# Fitting a nanobody to a greasy helix with charged edges

How can a binder cover exposed hydrophobic side chains while satisfying the charges and backbone groups beside them? That was the problem posed by this site on a DUF7742 domain-containing protein from Rhodobacterales, where a helix displayed methionine, isoleucine, tyrosine and leucine among aspartates and arginines.

The target sequence: MRPVQLADLEIAARVVAAQPAPARRAMVKLLCDQADMADIYRLGCGLAHPKFGTGTLMSAAMKHPQPVKPATSEPAFLTSLALLCAHLGGITPVDM

The starting nanobody: QVQLVESGGGLVQAGDSLRLACAASGITSNLKIVGWFRQAPGKEREYIARIVVIFDITYYADSVKGRYTISRDNAKNTAYLQMNSLKPEDTANYYCAAVVPGLLRGDDLRYDYWGQGTQVTVSS

All structures and binding effects here were computed, not measured. Numbering runs sequentially along each chain rather than following an antibody scheme, and residues belong to the nanobody unless marked as the target's.

At the start, CDR1 touched target I40 and L43, CDR2 covered a stretch from target M37 to H49, and CDR3 reached target R2, R42 and L43. Each step was compared with the baseline, the best design up to that point.

## Around target L43 and G44

We begin with R50->S, L104->K and L109->E, which sent computed binding down. R50 had donated a hydrogen bond to the backbone of target G44, L109 had rested on target L43, and L104 had grazed target M1. The variant had no reliable pose, perhaps because serine was too short and glutamate unsuited to a greasy neighbour.

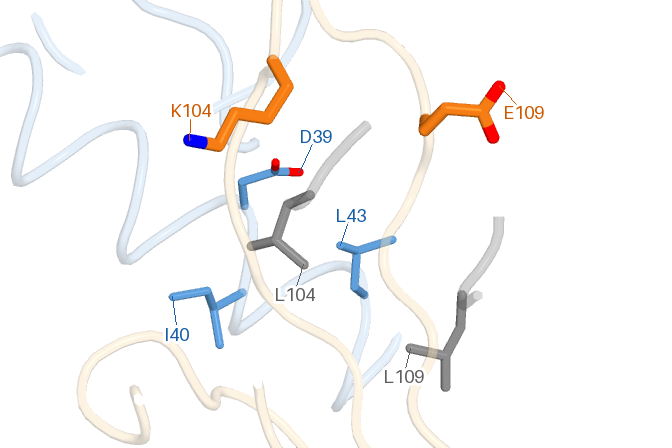
L104->K and L109->E overlaid on the earlier pose near target D39, I40 and L43, with old side chains gray, new ones orange and target residues blue. These views use one predicted model apiece and draw its polar contacts as dashes; the text counts only contacts that most of the models share.

With L31->V, V52->I and R105->Y, computed binding went up, and all three entered the baseline. Where R105 had brushed target P3, tyrosine lay against target L43, plausibly a good hydrophobic match. I52 kept target G44 but lost target C45, while I57 gained target Y41. Position 31 made no lasting contact either way.

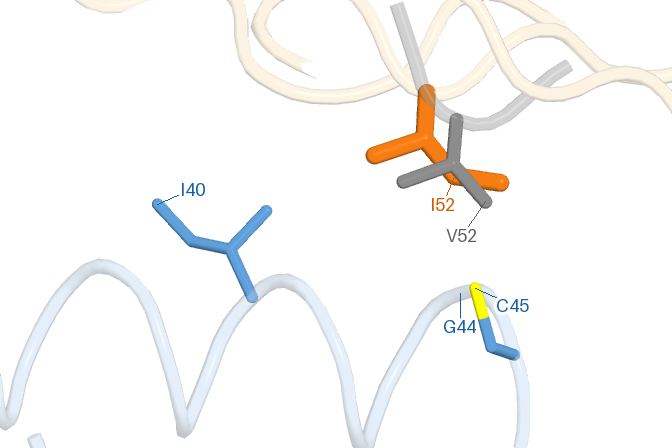
V52->I beside target I40, G44 and C45.

## CDR2 and target Y41

F55->I with Y59->N underperformed badly in silico. F55 had spanned target M37, Y41 and H49, and Y59 had leaned on target C45. With both rings gone, no dependable pose emerged, suggesting that the smaller replacements covered too little surface.

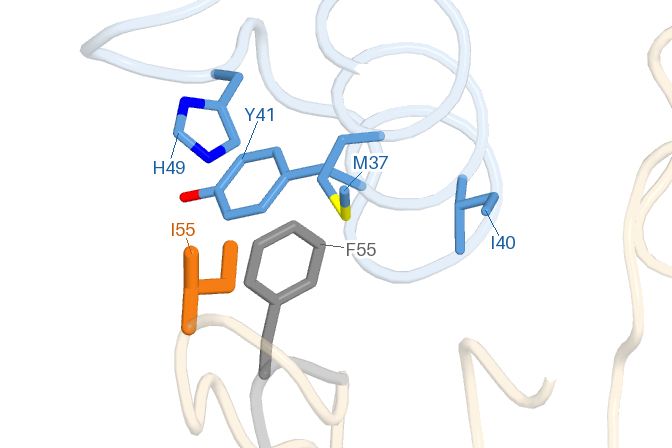
F55->I among target M37, I40, Y41 and H49.

The next step, F55->L and G106->R, was expected to hurt greatly, and the complex could not be placed with confidence. Leucine kept the greasiness of F55 without its flat face. Arginine might also have crowded target R42 and L43, which G106 had only skimmed, and repelled the former.

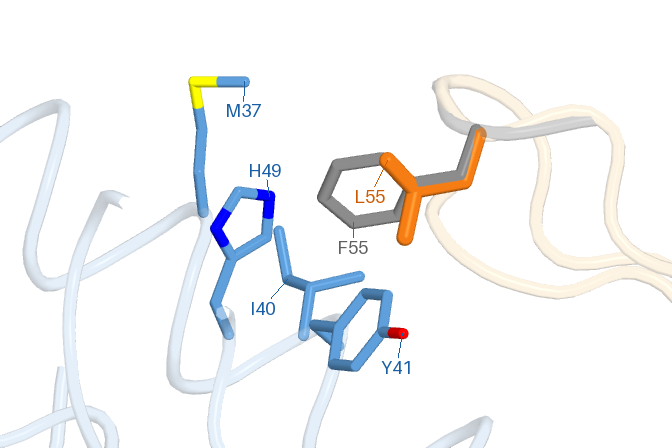
F55->L overlaid on the earlier pose near target M37, I40, Y41 and H49.

## CDR1 and CDR3 along the helix

After I33->R and L103->E, computed binding fell steeply. I33 had sat against target L43, and L103 had lightly touched target M1 and L88. Charges beside these nonpolar residues would be costly to strip of water, which may explain why no clear pose formed.

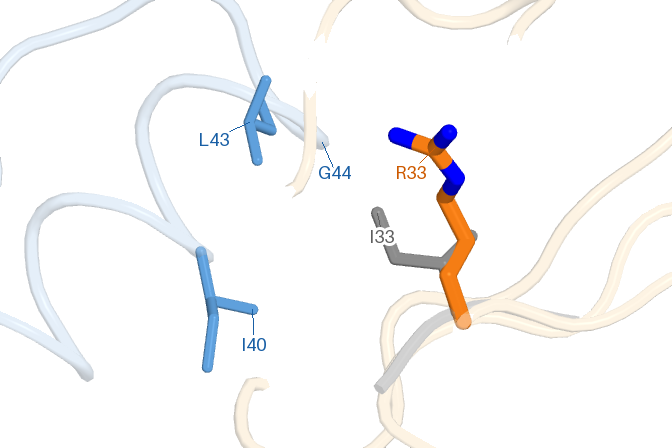
I33->R overlaid on the earlier pose near target I40, L43 and G44.

K32->Y with Y105->R also underperformed by a wide margin in silico. K32 had lain against target I40 and Y105 against target L43. The new arrangement was too uncertain to show which change mattered.

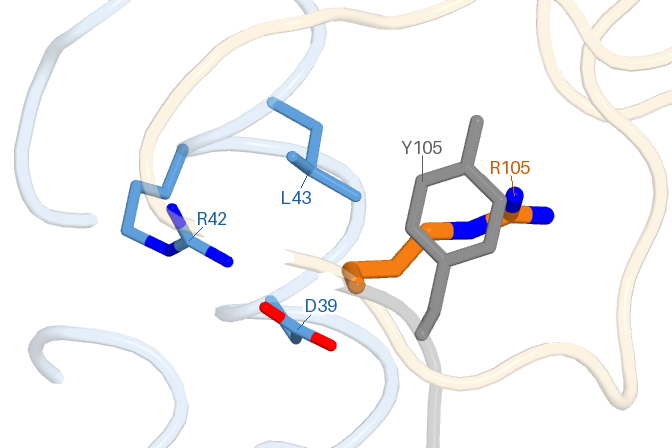
Y105->R near target D39, R42 and L43.

I33->V and I54->V each removed a single carbon, and together were expected to hurt severely. The isoleucines had covered target L43, M37 and I40, and the variant found no convincing pose. Hydrophobic character alone was apparently insufficient without the reach.

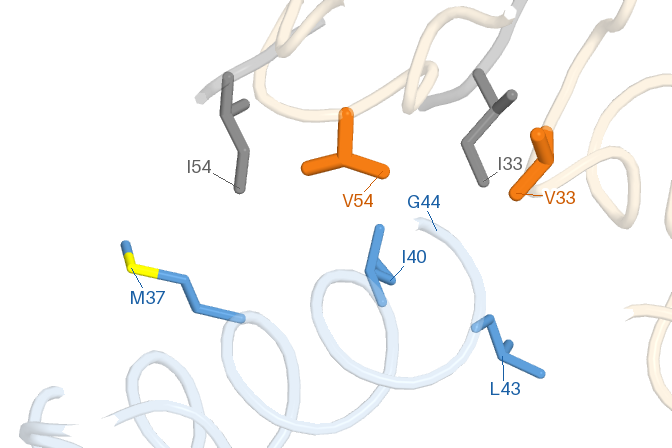
I33->V and I54->V with target M37, I40, L43 and G44.

L104->Y and G106->S outperformed the baseline in silico, and both were kept. Neither residue at 104 held a steady contact, and serine skimmed target R42 and L43 just as glycine had. Their neighbour Y105, however, gained a hydrogen bond to target R2 and contact with target P3, so the benefit may have come through loop shape.

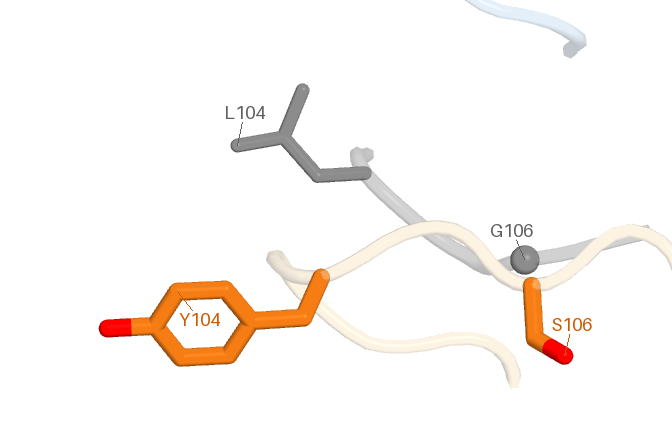
G106->S and L104->Y, with no target residue close enough to be drawn.

I33->T and I57->Q drove computed binding far down, leaving no trustworthy pose. Both put polar groups where isoleucine had covered the target, at its L43 in the first case and its Y41 and C45 in the second. Lost hydrophobic burial was a likely cause.

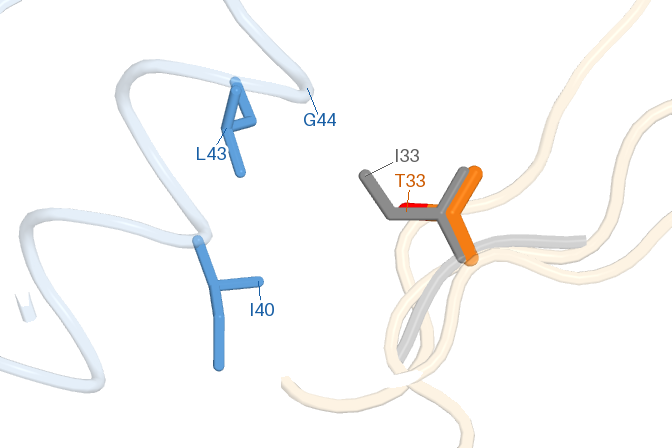
I33->T overlaid on the earlier pose near target I40, L43 and G44.

Pairing I33->V with D107->N was expected to do great harm. D107 had formed a salt bridge with target R2 and a backbone hydrogen bond to target R42. Asparagine could in principle keep the hydrogen bond, but lacked the charge. With less reach toward target L43 as well, the pose became uncertain.

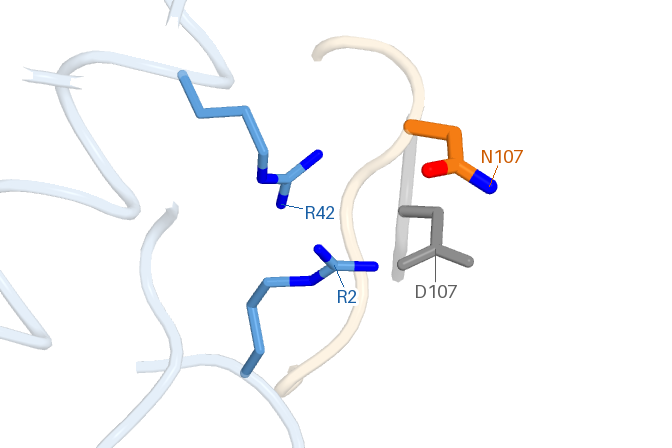
D107->N overlaid on the earlier pose near target R2 and R42.

## The edge at target D36 and I40

For K32->Y and T58->K, computed binding rose, making this the new baseline. Tyrosine touched target I40 more lightly than lysine had, and position 58 stayed out of steady contact. Yet V31 now settled onto target D36, M37 and I40, while I54 lost target I40 and Y105 lost its hydrogen bond. A shift in CDR1 may have outweighed those losses. Notice that K32->Y had fared very differently with another partner on an earlier baseline.

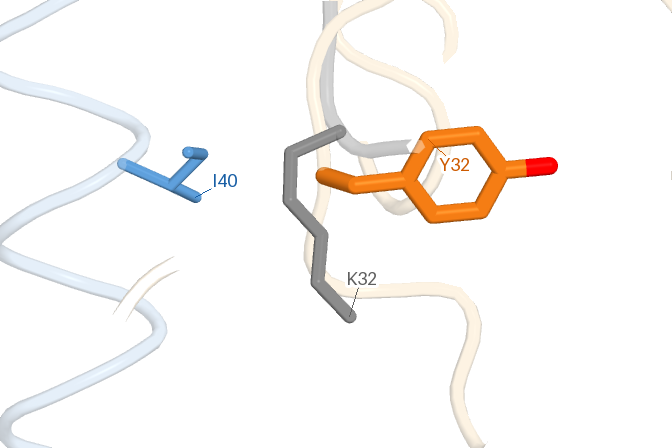
K32->Y beside target I40.

V31->R with Y105->R left computed binding about level, so the baseline stayed. R31 exchanged valine's contacts with target M37 and I40 for salt bridges to target D33 and D36. R105 gave up tyrosine's contact with target P3 and only brushed target L43. Gains and losses may have cancelled.

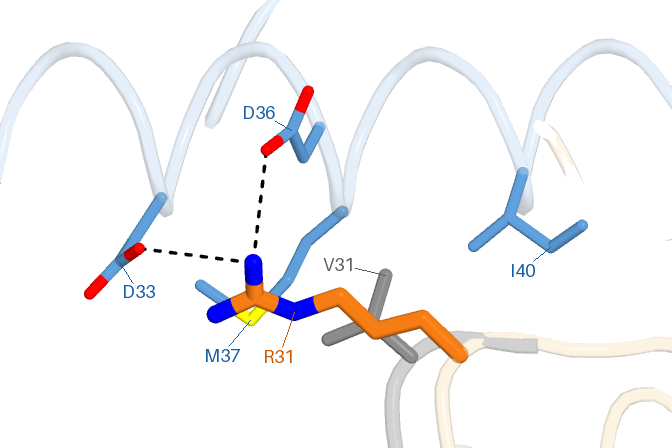
V31->R near target D33, D36, M37 and I40.

## Across the three loops

F55->S, G102->F and D107->N underperformed drastically in silico. They removed the ring on target M37, Y41 and H49, added bulk near target M1, and neutralized the partner of target R2. Any of these could explain the lack of a settled pose.

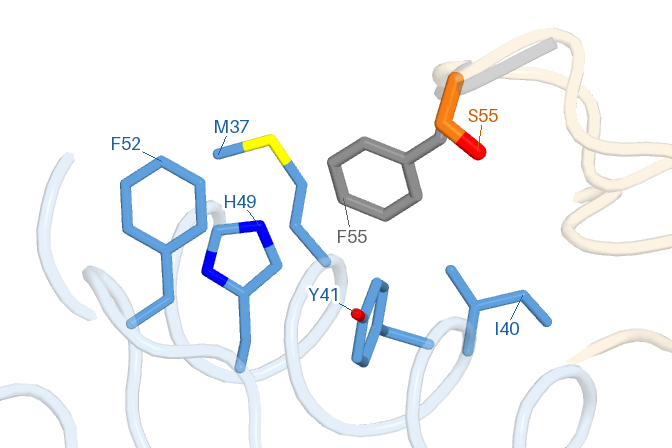
F55->S overlaid on the earlier pose near target M37, I40, Y41, H49 and F52.

With V31->M and F55->T, computed binding dropped sharply. Both original residues had touched target M37, and no reliable pose remained. Small, polar threonine probably could not replace the ring, though the longer methionine may have contributed.

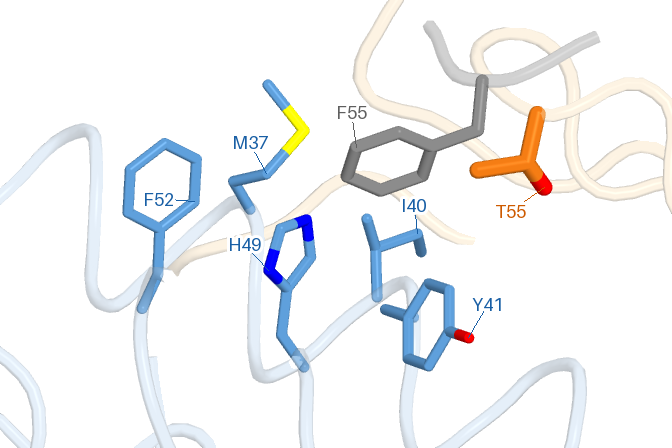
F55->T among target M37, I40, Y41, H49 and F52.

The mutations V31->L and Y105->H were expected to hurt. Leucine held none of valine's contacts with target D36, M37 and I40, and histidine lay on target L43 rather than P3. Y32 gained target I40 as I33 lost it. Compact valine seemed to fit this arrangement of CDR1 better.

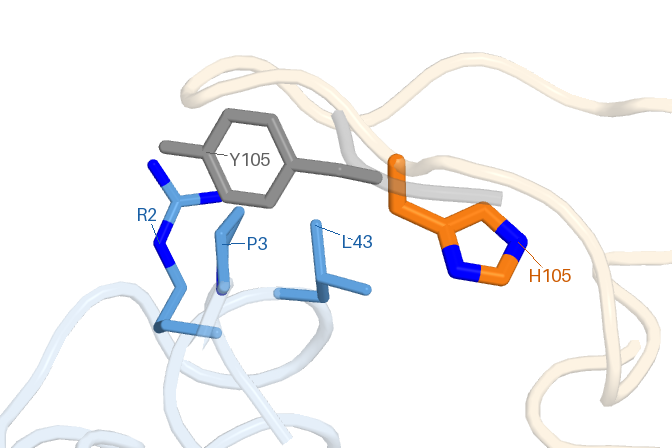
Y105->H with target R2, P3 and L43.

F55->P, Y59->N and P101->K took computed binding a long way down, with no credible pose. Besides removing the aromatic rings from target Y41 and C45, this step replaced a proline resting on target D36 and I40. Both proline changes could also have altered loop shape.

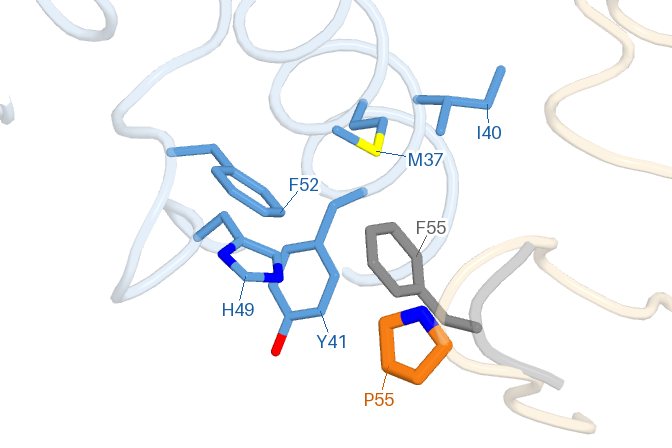
F55->P overlaid on the earlier pose near target M37, I40, Y41, H49 and F52.

Y32->I, R50->S and D107->A fell far short of the baseline in silico, and their placement was unresolved. Y32 had only grazed target I40, so the likelier costs were R50's hydrogen bond to target G44 and D107's salt bridge to target R2.

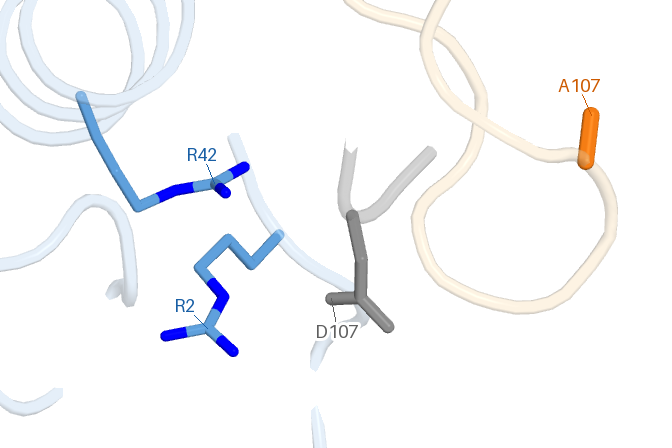
D107->A overlaid on the earlier pose near target R2 and R42.

R50->P, Y105->L and S106->T were expected to hurt heavily, and gave no firm pose. Proline could not donate a hydrogen bond to target G44 and might have distorted its strand. Leucine also removed the ring from target P3, while threonine added bulk near target R42 and L43.

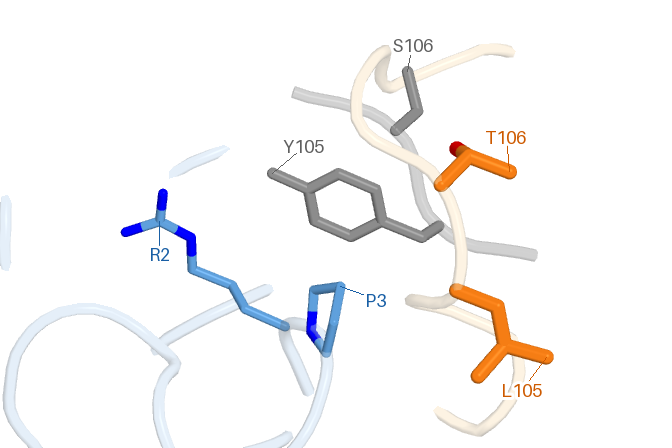
Y105->L and S106->T overlaid on the earlier pose near target R2 and P3.

Y32->S with I54->V lowered computed binding. Serine sat against target I40 more closely than tyrosine had, but V31 lost target D36, M37 and I40. Valine at 54 merely brushed target M37 and I40, where isoleucine had pressed on the methionine. Both loops seemed to have loosened.

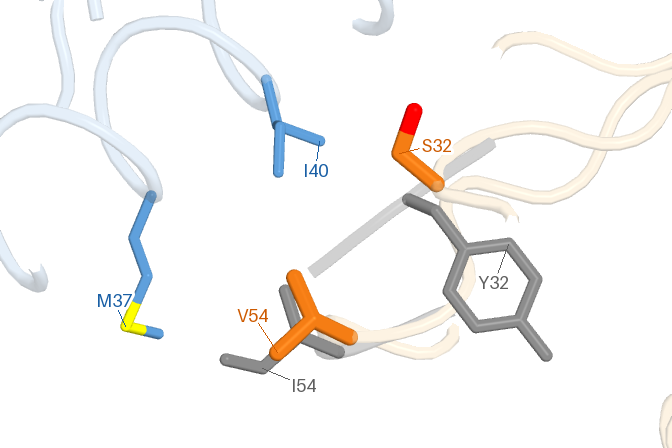
I54->V and Y32->S near target M37 and I40.

## The whole interface

The best design carried L31->V, K32->Y, V52->I, T58->K, L104->Y, R105->Y and G106->S. It far outperformed the start in silico, with a confidently predicted interface.

Its sequence: QVQLVESGGGLVQAGDSLRLACAASGITSNVYIVGWFRQAPGKEREYIARIIVIFDIKYYADSVKGRYTISRDNAKNTAYLQMNSLKPEDTANYYCAAVVPGLYYSDDLRYDYWGQGTQVTVSS

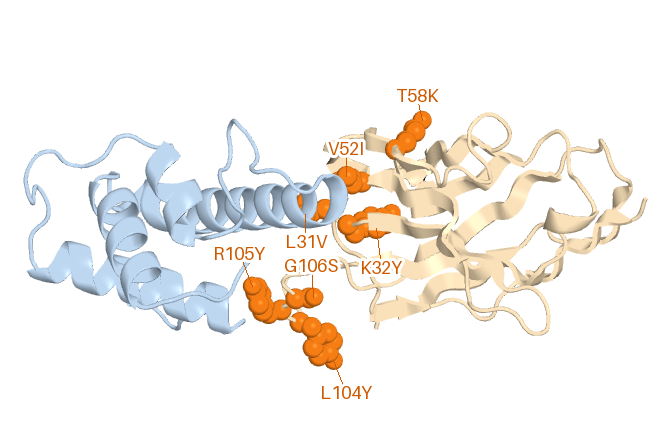
The final complex, with the target pale blue, the nanobody pale orange and side chains that differ from the start as orange spheres.

So what did this target want? Mutations always came in groups, so single-position preferences remained inferences. The predictions favored close hydrophobic cover of the helix: aromatic F55 over target M37, Y41 and H49, and isoleucine at 33 against target I40 and L43. Isoleucines at 52, 54 and 57, with Y59 and L109, extended that cover, while compact V31 and P101 met target D36 and I40.

Among polar contacts, the predictions favored R50 donating to the backbone of target G44 and an acid at 107 facing target R2. The edges allowed more freedom: Y105 rested on target P3, but arginines at 31 and 105 together were tolerated. The changes to avoid were replacing the ring at 55, shortening I33, putting polar groups on the greasy patch, and removing R50 or D107, since every variant that did so had lower computed binding.